The target is a DUF4286 domain-containing protein.

Target sequence: MIVFNETIKIDETIHQEWLAWMKEVHLPNVMATGKFTEHRVCRLLHDDEDGGVTYAIQYYSPDMETFQQYQQEHAAQLQRSHMERYKDRYVAFRTLMEMV

Starting binder sequence: NNNGFSVVKISLEIEIVSDDPKLRKKYVKQLIKLLKHEIKNVPKFTPRDIEKLLDDIEKSSNLKGDEKKKIKKELREFYAKLIAQ

Predicted starting complex, target first:
Amino acid sequence: MIVFNETIKIDETIHQEWLAWMKEVHLPNVMATGKFTEHRVCRLLHDDEDGGVTYAIQYYSPDMETFQQYQQEHAAQLQRSHMERYKDRYVAFRTLMEMV
Amino acid sequence: NNNGFSVVKISLEIEIVSDDPKLRKKYVKQLIKLLKHEIKNVPKFTPRDIEKLLDDIEKSSNLKGDEKKKIKKELREFYAKLIAQ
């Protein structure tokens, strides 16, 4: 099982609207690719007091081959759609992990 | 992890998308904090893991050269302090 984690710090003034859009639009679109079997959304309780709210979004893929198909076929378009909507309002990093 | 050992493959992709220098400076500072938190909370973060992280930062197409230098310096210094304890 492969875990694709997105850590996103979003401006605190819009984080609730962003989360609603993520749940209603973006995450359904990611799941509709058929490349992930499950996702989880967590808010990090650690507060850096820097004007941002941090969320971790984890997507679960059966194997590396399936995840690589997501990267090749869907990732750029889905990441661009998020970037175009929230440009100048967030910083993100993405990590890839294997469940043990 | 549940037993202090796991196969963790760290592949880092960074996204800072802003043309405003003030916003980029803010997000570089926020990113450094996030990455320090990540290093601190991964059990058995090794010297190989830090070198891979720094390499991913260097190869990032999303960061400017001065931003890469700043992030790498901060993370090297942080990791050195962490392992010296």

All structures and effects on binding described here are computed predictions, presumably reasonable but not measured.

Carrying Glu15→Ser and Ser18→Lys in the binder, the modelled complex appears less stable than with the starting sequence, which remains the parent. On the binder's first strand, Ser15 loses the salt bridge to target Arg94, and its backbone pairs with target Tyr90 instead of Ala92 as the pose shifts. In the following loop, Lys18 gives up the hydrogen bond to target Asp88.

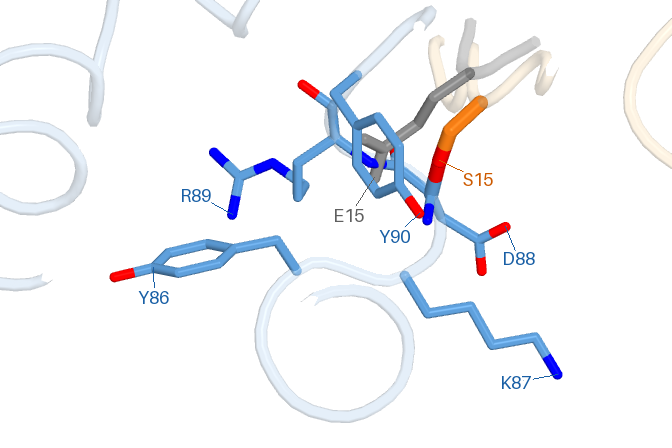
Glu15→Ser near target Asp88 and Tyr90, with the old binder laid onto the new pose, the old side chain gray, the new one orange and target residues blue. These views use one predicted model apiece and draw its polar contacts as dashes; the discussion ignores those that don't recur across predictions.

If the binder is mutated by Ser18→Arg and Glu38→Asp, it is predicted to bind far less strongly. In the parent sequence, Ser18 bonds to target Asp88 and Glu38, on the first helix, lies against target Phe93. The variant cannot be placed reliably, so the cause stays open.

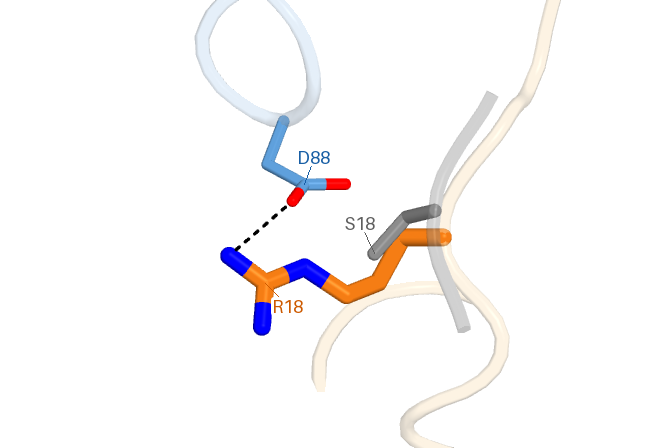
Ser18→Arg beside target Asp88.

With Glu38→Phe and Lys44→Gly, the binder's predicted hold tightens greatly. Phe38 keeps the contact with target Phe93 and adds target Thr95, and an aromatic ring plausibly suits this surface better than a carboxylate. Loop position 44 has no lasting contact before or after, though an indirect effect is possible. Both mutations enter the parent sequence.

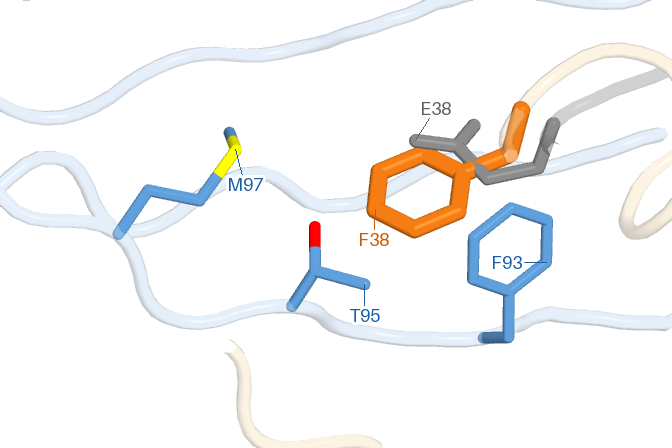
Glu38→Phe with target Phe93, Thr95 and Met97.

Glu15→Ile with His37→Asn, set against the parent sequence, is roughly a tie in predicted binding. Ile15 keeps the backbone bond to target Ala92 and rests on target Tyr90 and Arg94, while binder Glu13 picks up a salt bridge to that arginine. These contacts may offset the polar ones lost with Glu15. Helix position 37 only grazes target Leu44 either way. Neither mutation is kept.

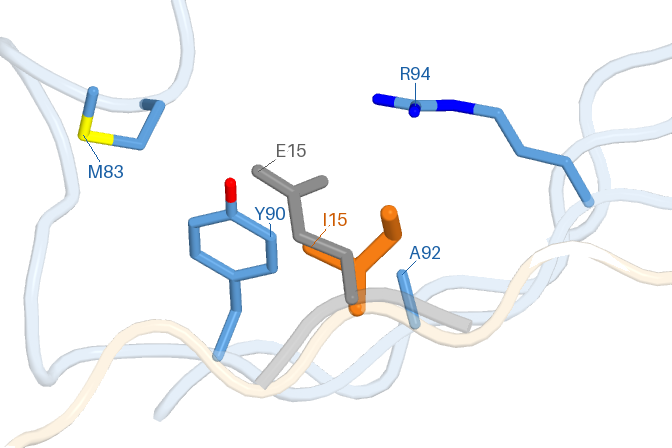
Glu15→Ile with target Tyr90, Ala92 and Arg94.

The binder with Gln30→Arg and Lys33→Tyr is expected to bind less avidly than the parent sequence. On the first helix, Arg30 adds salt bridges to target Asp11 and Glu12, while Tyr33 leaves target Asp48 for the backbone of His46. Removing a lysine near an acid, or placing arginine against target Lys9, may outweigh the new bridges.

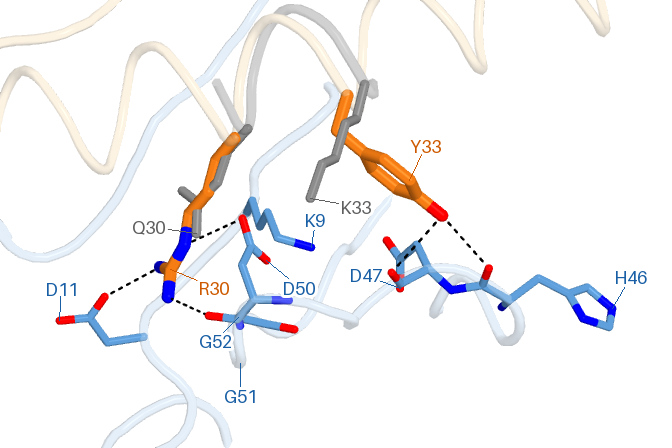
Gln30→Arg and Lys33→Tyr with target Lys9, Asp11, His46 and Asp50.

Carrying Glu15→Gln and Asp19→Gln, the modelled complex appears much less stable. Gln15 still bonds to target Tyr90, but the salt bridge to target Arg94 becomes a hydrogen bond. Loop residue 19 loses its faint contact with target Lys87 and Asp88. Since uncharged Ile15 is tolerated, the lost charge at 15 is unlikely to be the whole explanation.

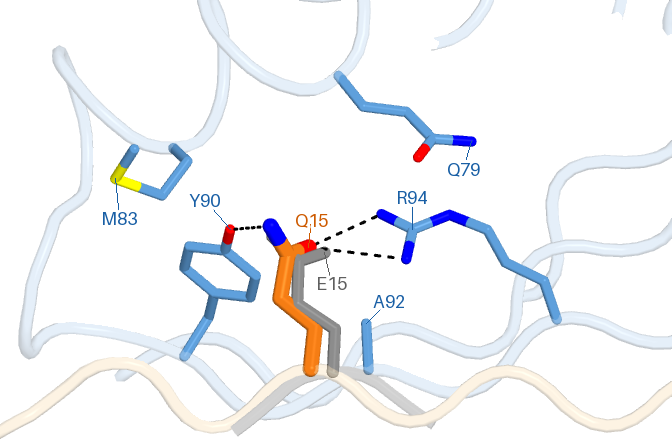
Glu15→Gln with target Tyr90, Ala92 and Arg94.

If the binder takes Leu12→Tyr and Leu34→His, it is predicted to bind more strongly. From the strand, the larger Tyr12 reaches target Thr95 as well as Phe93. From the helix, His34 stays on target Phe93 and trades Lys9 and Thr54 for Thr7. Rings with polar edges may suit a phenylalanine flanked by threonines. Both mutations join the parent sequence.

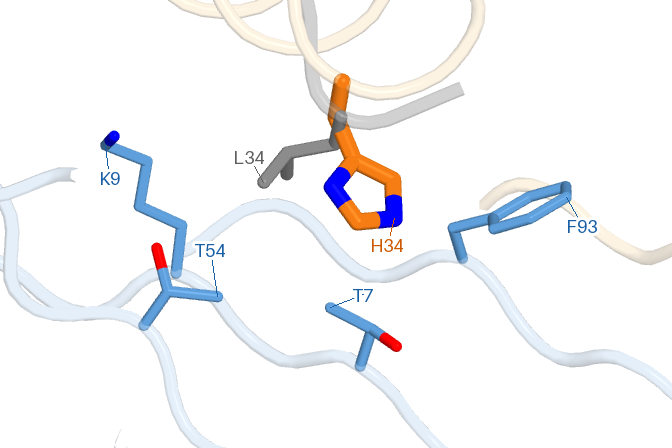
Leu34→His with target Thr7, Lys9, Thr54 and Phe93.

With Gly4→Met and Glu15→Trp, the predicted hold loosens sharply. Loop residue Gly4 has no regular partner in the parent sequence, whereas Glu15 engages target Tyr90 and Arg94. Tryptophan may be too bulky there, but no dependable structure emerges to confirm it.

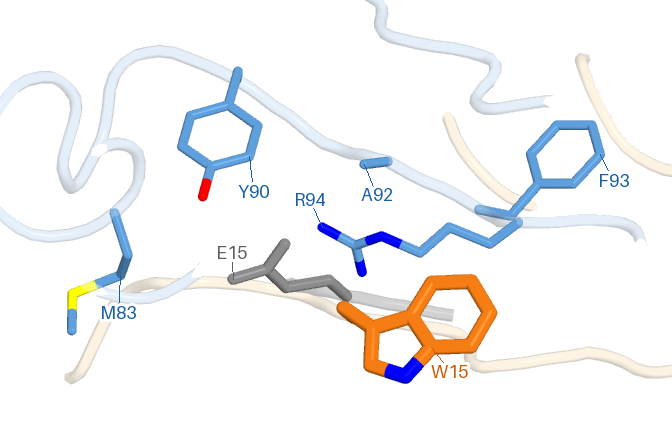
Glu15→Trp with target Met83, Tyr90 and Arg94.

Comparing His34→Leu plus Leu53→Ile with the parent sequence, predicted binding heavily favors the parent. Leu34 returns from target Thr7 to Lys9 and Thr54, and position 53, on the second helix, loses its contact with target Phe93. Both changes alter the packing around that ring, so either could be responsible.

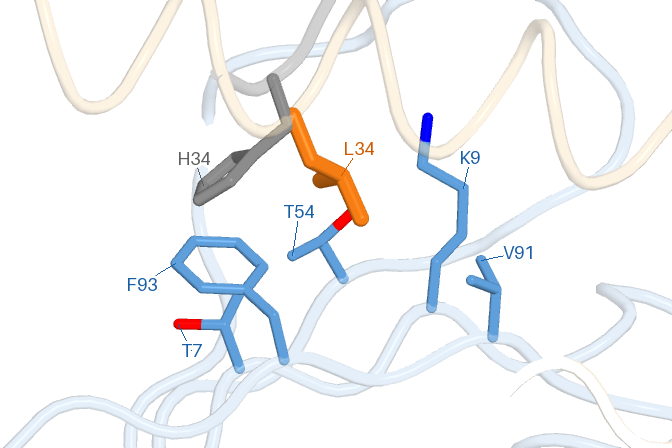
His34→Leu with target Thr7, Lys9, Thr54 and Phe93.

The binder with Val8→Lys and Gly44→Glu is expected to bind about as avidly as the parent sequence, which stays in place. Lys8 no longer leans on target Val100 but keeps the strand's backbone bond to target Glu98, which may matter more. Glu44, like the glycine, finds no stable partner on the target.

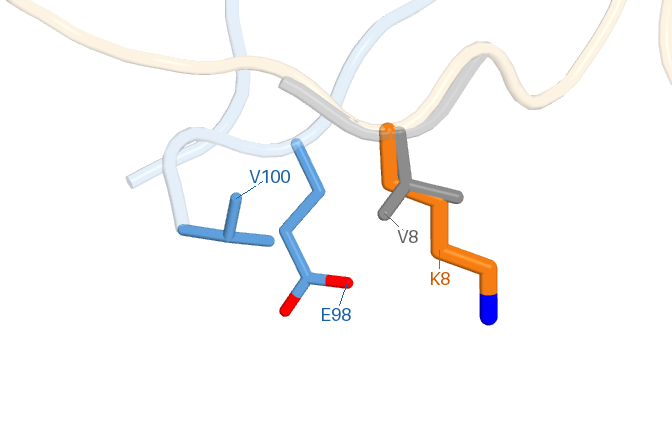
Val8→Lys with target Glu98 and Val100.

Carrying Ser11→Tyr and Glu15→Asp, the modelled complex appears far less stable. The shorter Asp15 retains the bonds to target Tyr90, Ala92 and Arg94. Tyr11, however, rests against target Leu96 without the serine's backbone bond, and binder Ser6 and Val8 lose theirs too. This suggests that the strand pairing frays.

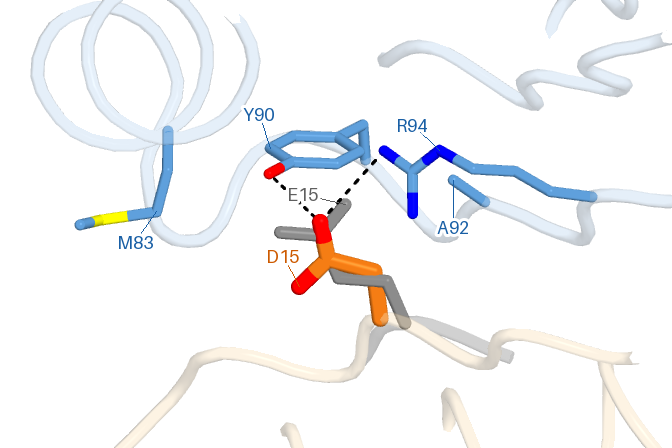
Glu15→Asp with target Tyr90, Ala92 and Arg94.

If the binder is mutated by Glu13→Val and Phe38→Ser, it is predicted to bind much less strongly. Valine cannot reproduce the salt bridge from Glu13 to target Arg94, and serine has no ring to lay on target Phe93. Both are plausible costs, though the variant's placement is too uncertain to show its contacts.

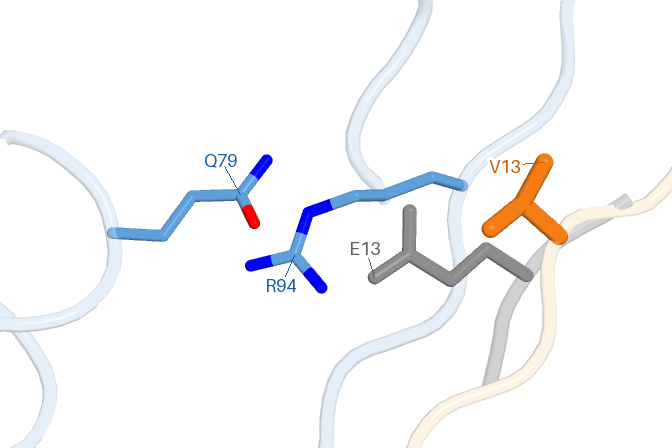
Glu13→Val with target Gln79 and Arg94.

With Ser11→Asp and Lys26→His, the predicted hold loosens greatly. Asp11 loses the backbone bond to target Leu96 and merely brushes that strand, in keeping with aspartate's low strand propensity. Helix position 26 is marginal throughout, skimming target Asp11 and Asp50 as lysine and only Asp50 as histidine.

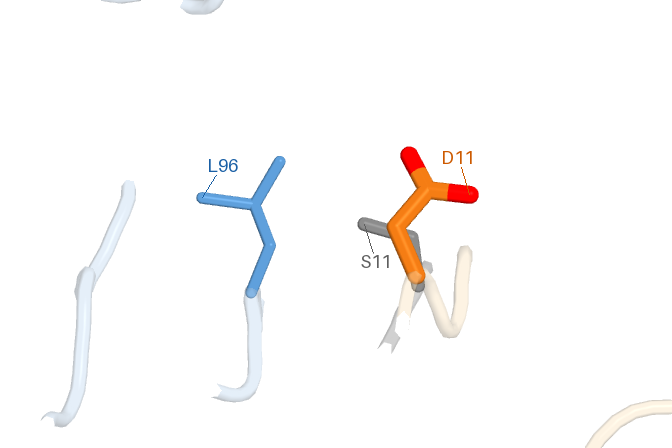
Ser11→Asp beside target Leu96.

Ser11→Asp with Gln30→Ile, set against the parent sequence, leaves the parent a large predicted advantage. Here Asp11 keeps its backbone bond, although binder Val7, Lys9 and Ile10 lose packing nearby. Ile30 reaches target Val91 but cannot hydrogen-bond to the backbone of target Asp50. Binder Asp11 is the shared suspect in this variant and the previous one, but a broken bond to target Leu96 cannot explain both.

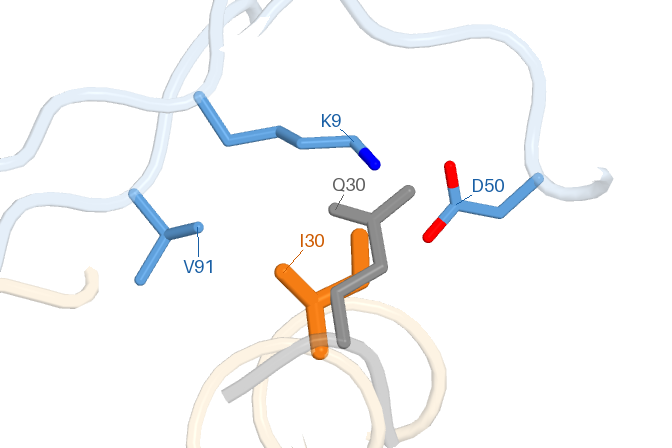
Gln30→Ile with target Lys9, Asp50 and Val91.

The binder with Val8→Lys and Tyr27→His is expected to bind more avidly, and it becomes the parent sequence. Lys8 again keeps its backbone bond to target Glu98. On the first helix, His27 still touches target Asp88 and Val91 but drops the tyrosine's hydrogen bonds to target Asp11, Asp88 and Tyr90. The earlier tie involving Lys8 hints that His27 matters more. The smaller ring may let the helix settle, as binder Lys33 now engages target Asp48.

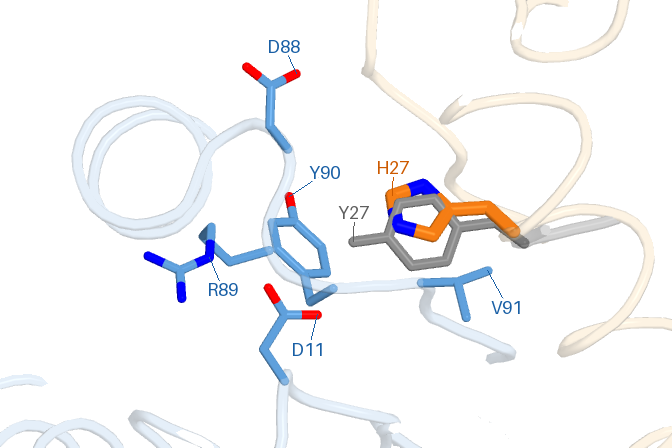
Tyr27→His with target Asp11, Asp88, Tyr90 and Val91.

Carrying Ser6→Pro and His27→Tyr, the modelled complex appears less stable than with the parent sequence. Loop residue Pro6 preserves the backbone bond to target Val100. Tyr27 regains a bond to the backbone of target Asp88, while binder His37 loses one to target Asp48. Tyrosine may thus gain local contacts at a cost further along the helix.

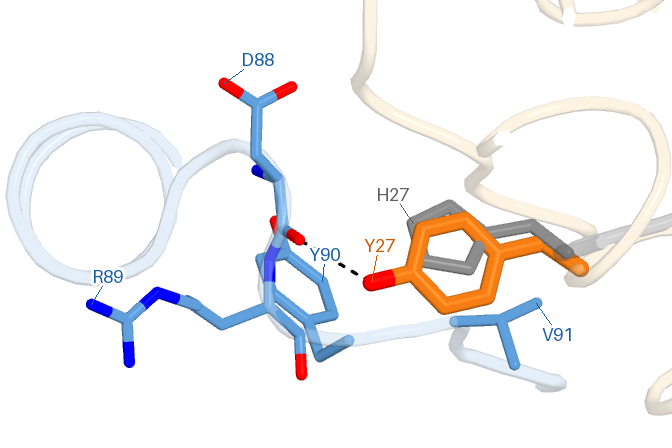
His27→Tyr with target Asp88, Tyr90 and Val91.

If the binder takes Tyr12→Leu and His27→Tyr, it is predicted to bind far less strongly. Leu12 keeps target Phe93 but loses Thr95. Tyr27 bonds to the backbone of target Tyr90, while binder Gln30 loses its bond to target Asp50. The drop exceeds that of the previous Tyr27 variant, suggesting that Tyr12 contributes in its own right.

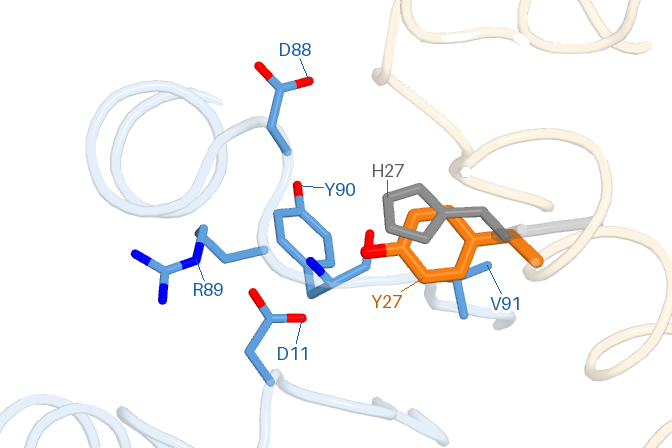
His27→Tyr with target Asp11, Asp88, Tyr90 and Val91.

With Ser11→Asn and Glu15→Arg, the predicted hold loosens severely. Asn11 stays paired with target Leu96. Arg15 loses the hydrogen bond to target Tyr90 and puts a positive charge beside target Arg94, so repulsion in place of a salt bridge is a likely cost.

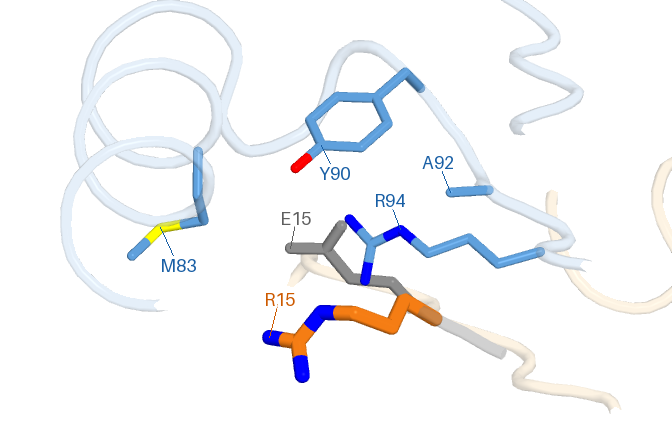
Glu15→Arg with target Tyr90, Ala92 and Arg94.

Comparing Glu13→Arg plus Leu35→His with the parent sequence, predicted binding favors the parent by a wide margin. Arg13 keeps the backbone bond to target Arg94 but forfeits the salt bridge. On the helix, His35 touches target Phe93 as leucine does, yet binder Tyr12 loses contact with that ring. Charge reversal and disturbed packing may both contribute.

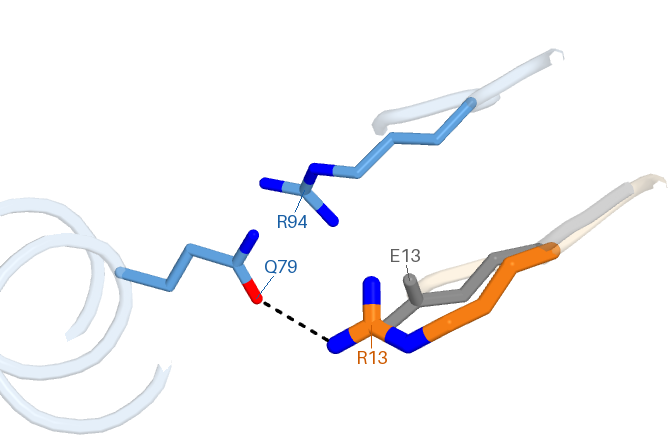
Glu13→Arg with target Gln79 and Arg94.

The best design overall carries Val8→Lys, Leu12→Tyr, Tyr27→His, Leu34→His, Glu38→Phe and Lys44→Gly. Its predicted binding is far better than that of the start, and its interface is modelled with confidence.

Final binder sequence: NNNGFSVKKISYEIEIVSDDPKLRKKHVKQLIKHLKHFIKNVPGFTPRDIEKLLDDIEKSSNLKGDEKKKIKKELREFYAKLIAQ

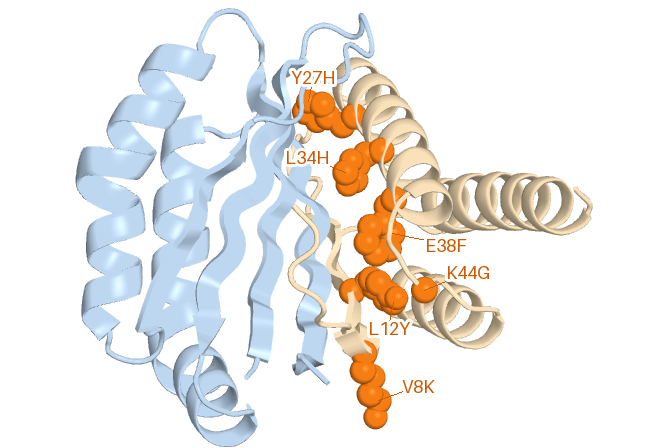
The whole final complex, with the target pale blue, the binder pale orange and side chains that differ from the start as orange spheres.

The predictions favor a binder that pairs a strand with target residues Ala92 to Val100 and surrounds target Phe93 with side chains. Because the mutations come in pairs, the preference at each position is an inference. Around that phenylalanine, the favored binder residues are the rings of Tyr12, His34 and Phe38, supported by Leu35 and Leu53. Along the strand, they are a small serine at 11 and glutamates at 13 and 15 facing target Arg94, with isoleucine apparently tolerated at 15. On the helix, histidine is favored over tyrosine at 27, and Gln30 supplies a hydrogen bond to target Asp50. Binder positions 8 and 44 look permissive.

The predictions argue against positive charge facing target Arg94, against small polar residues at binder position 38, and against replacing binder Ser11 or the loop residues Ser18 and Asp19, which meet target Asp88 and Lys87. Extra hydrogen bonds or salt bridges do not by themselves improve predicted binding, so each is best weighed against its effect on the strand pairing and on the packing around target Phe93.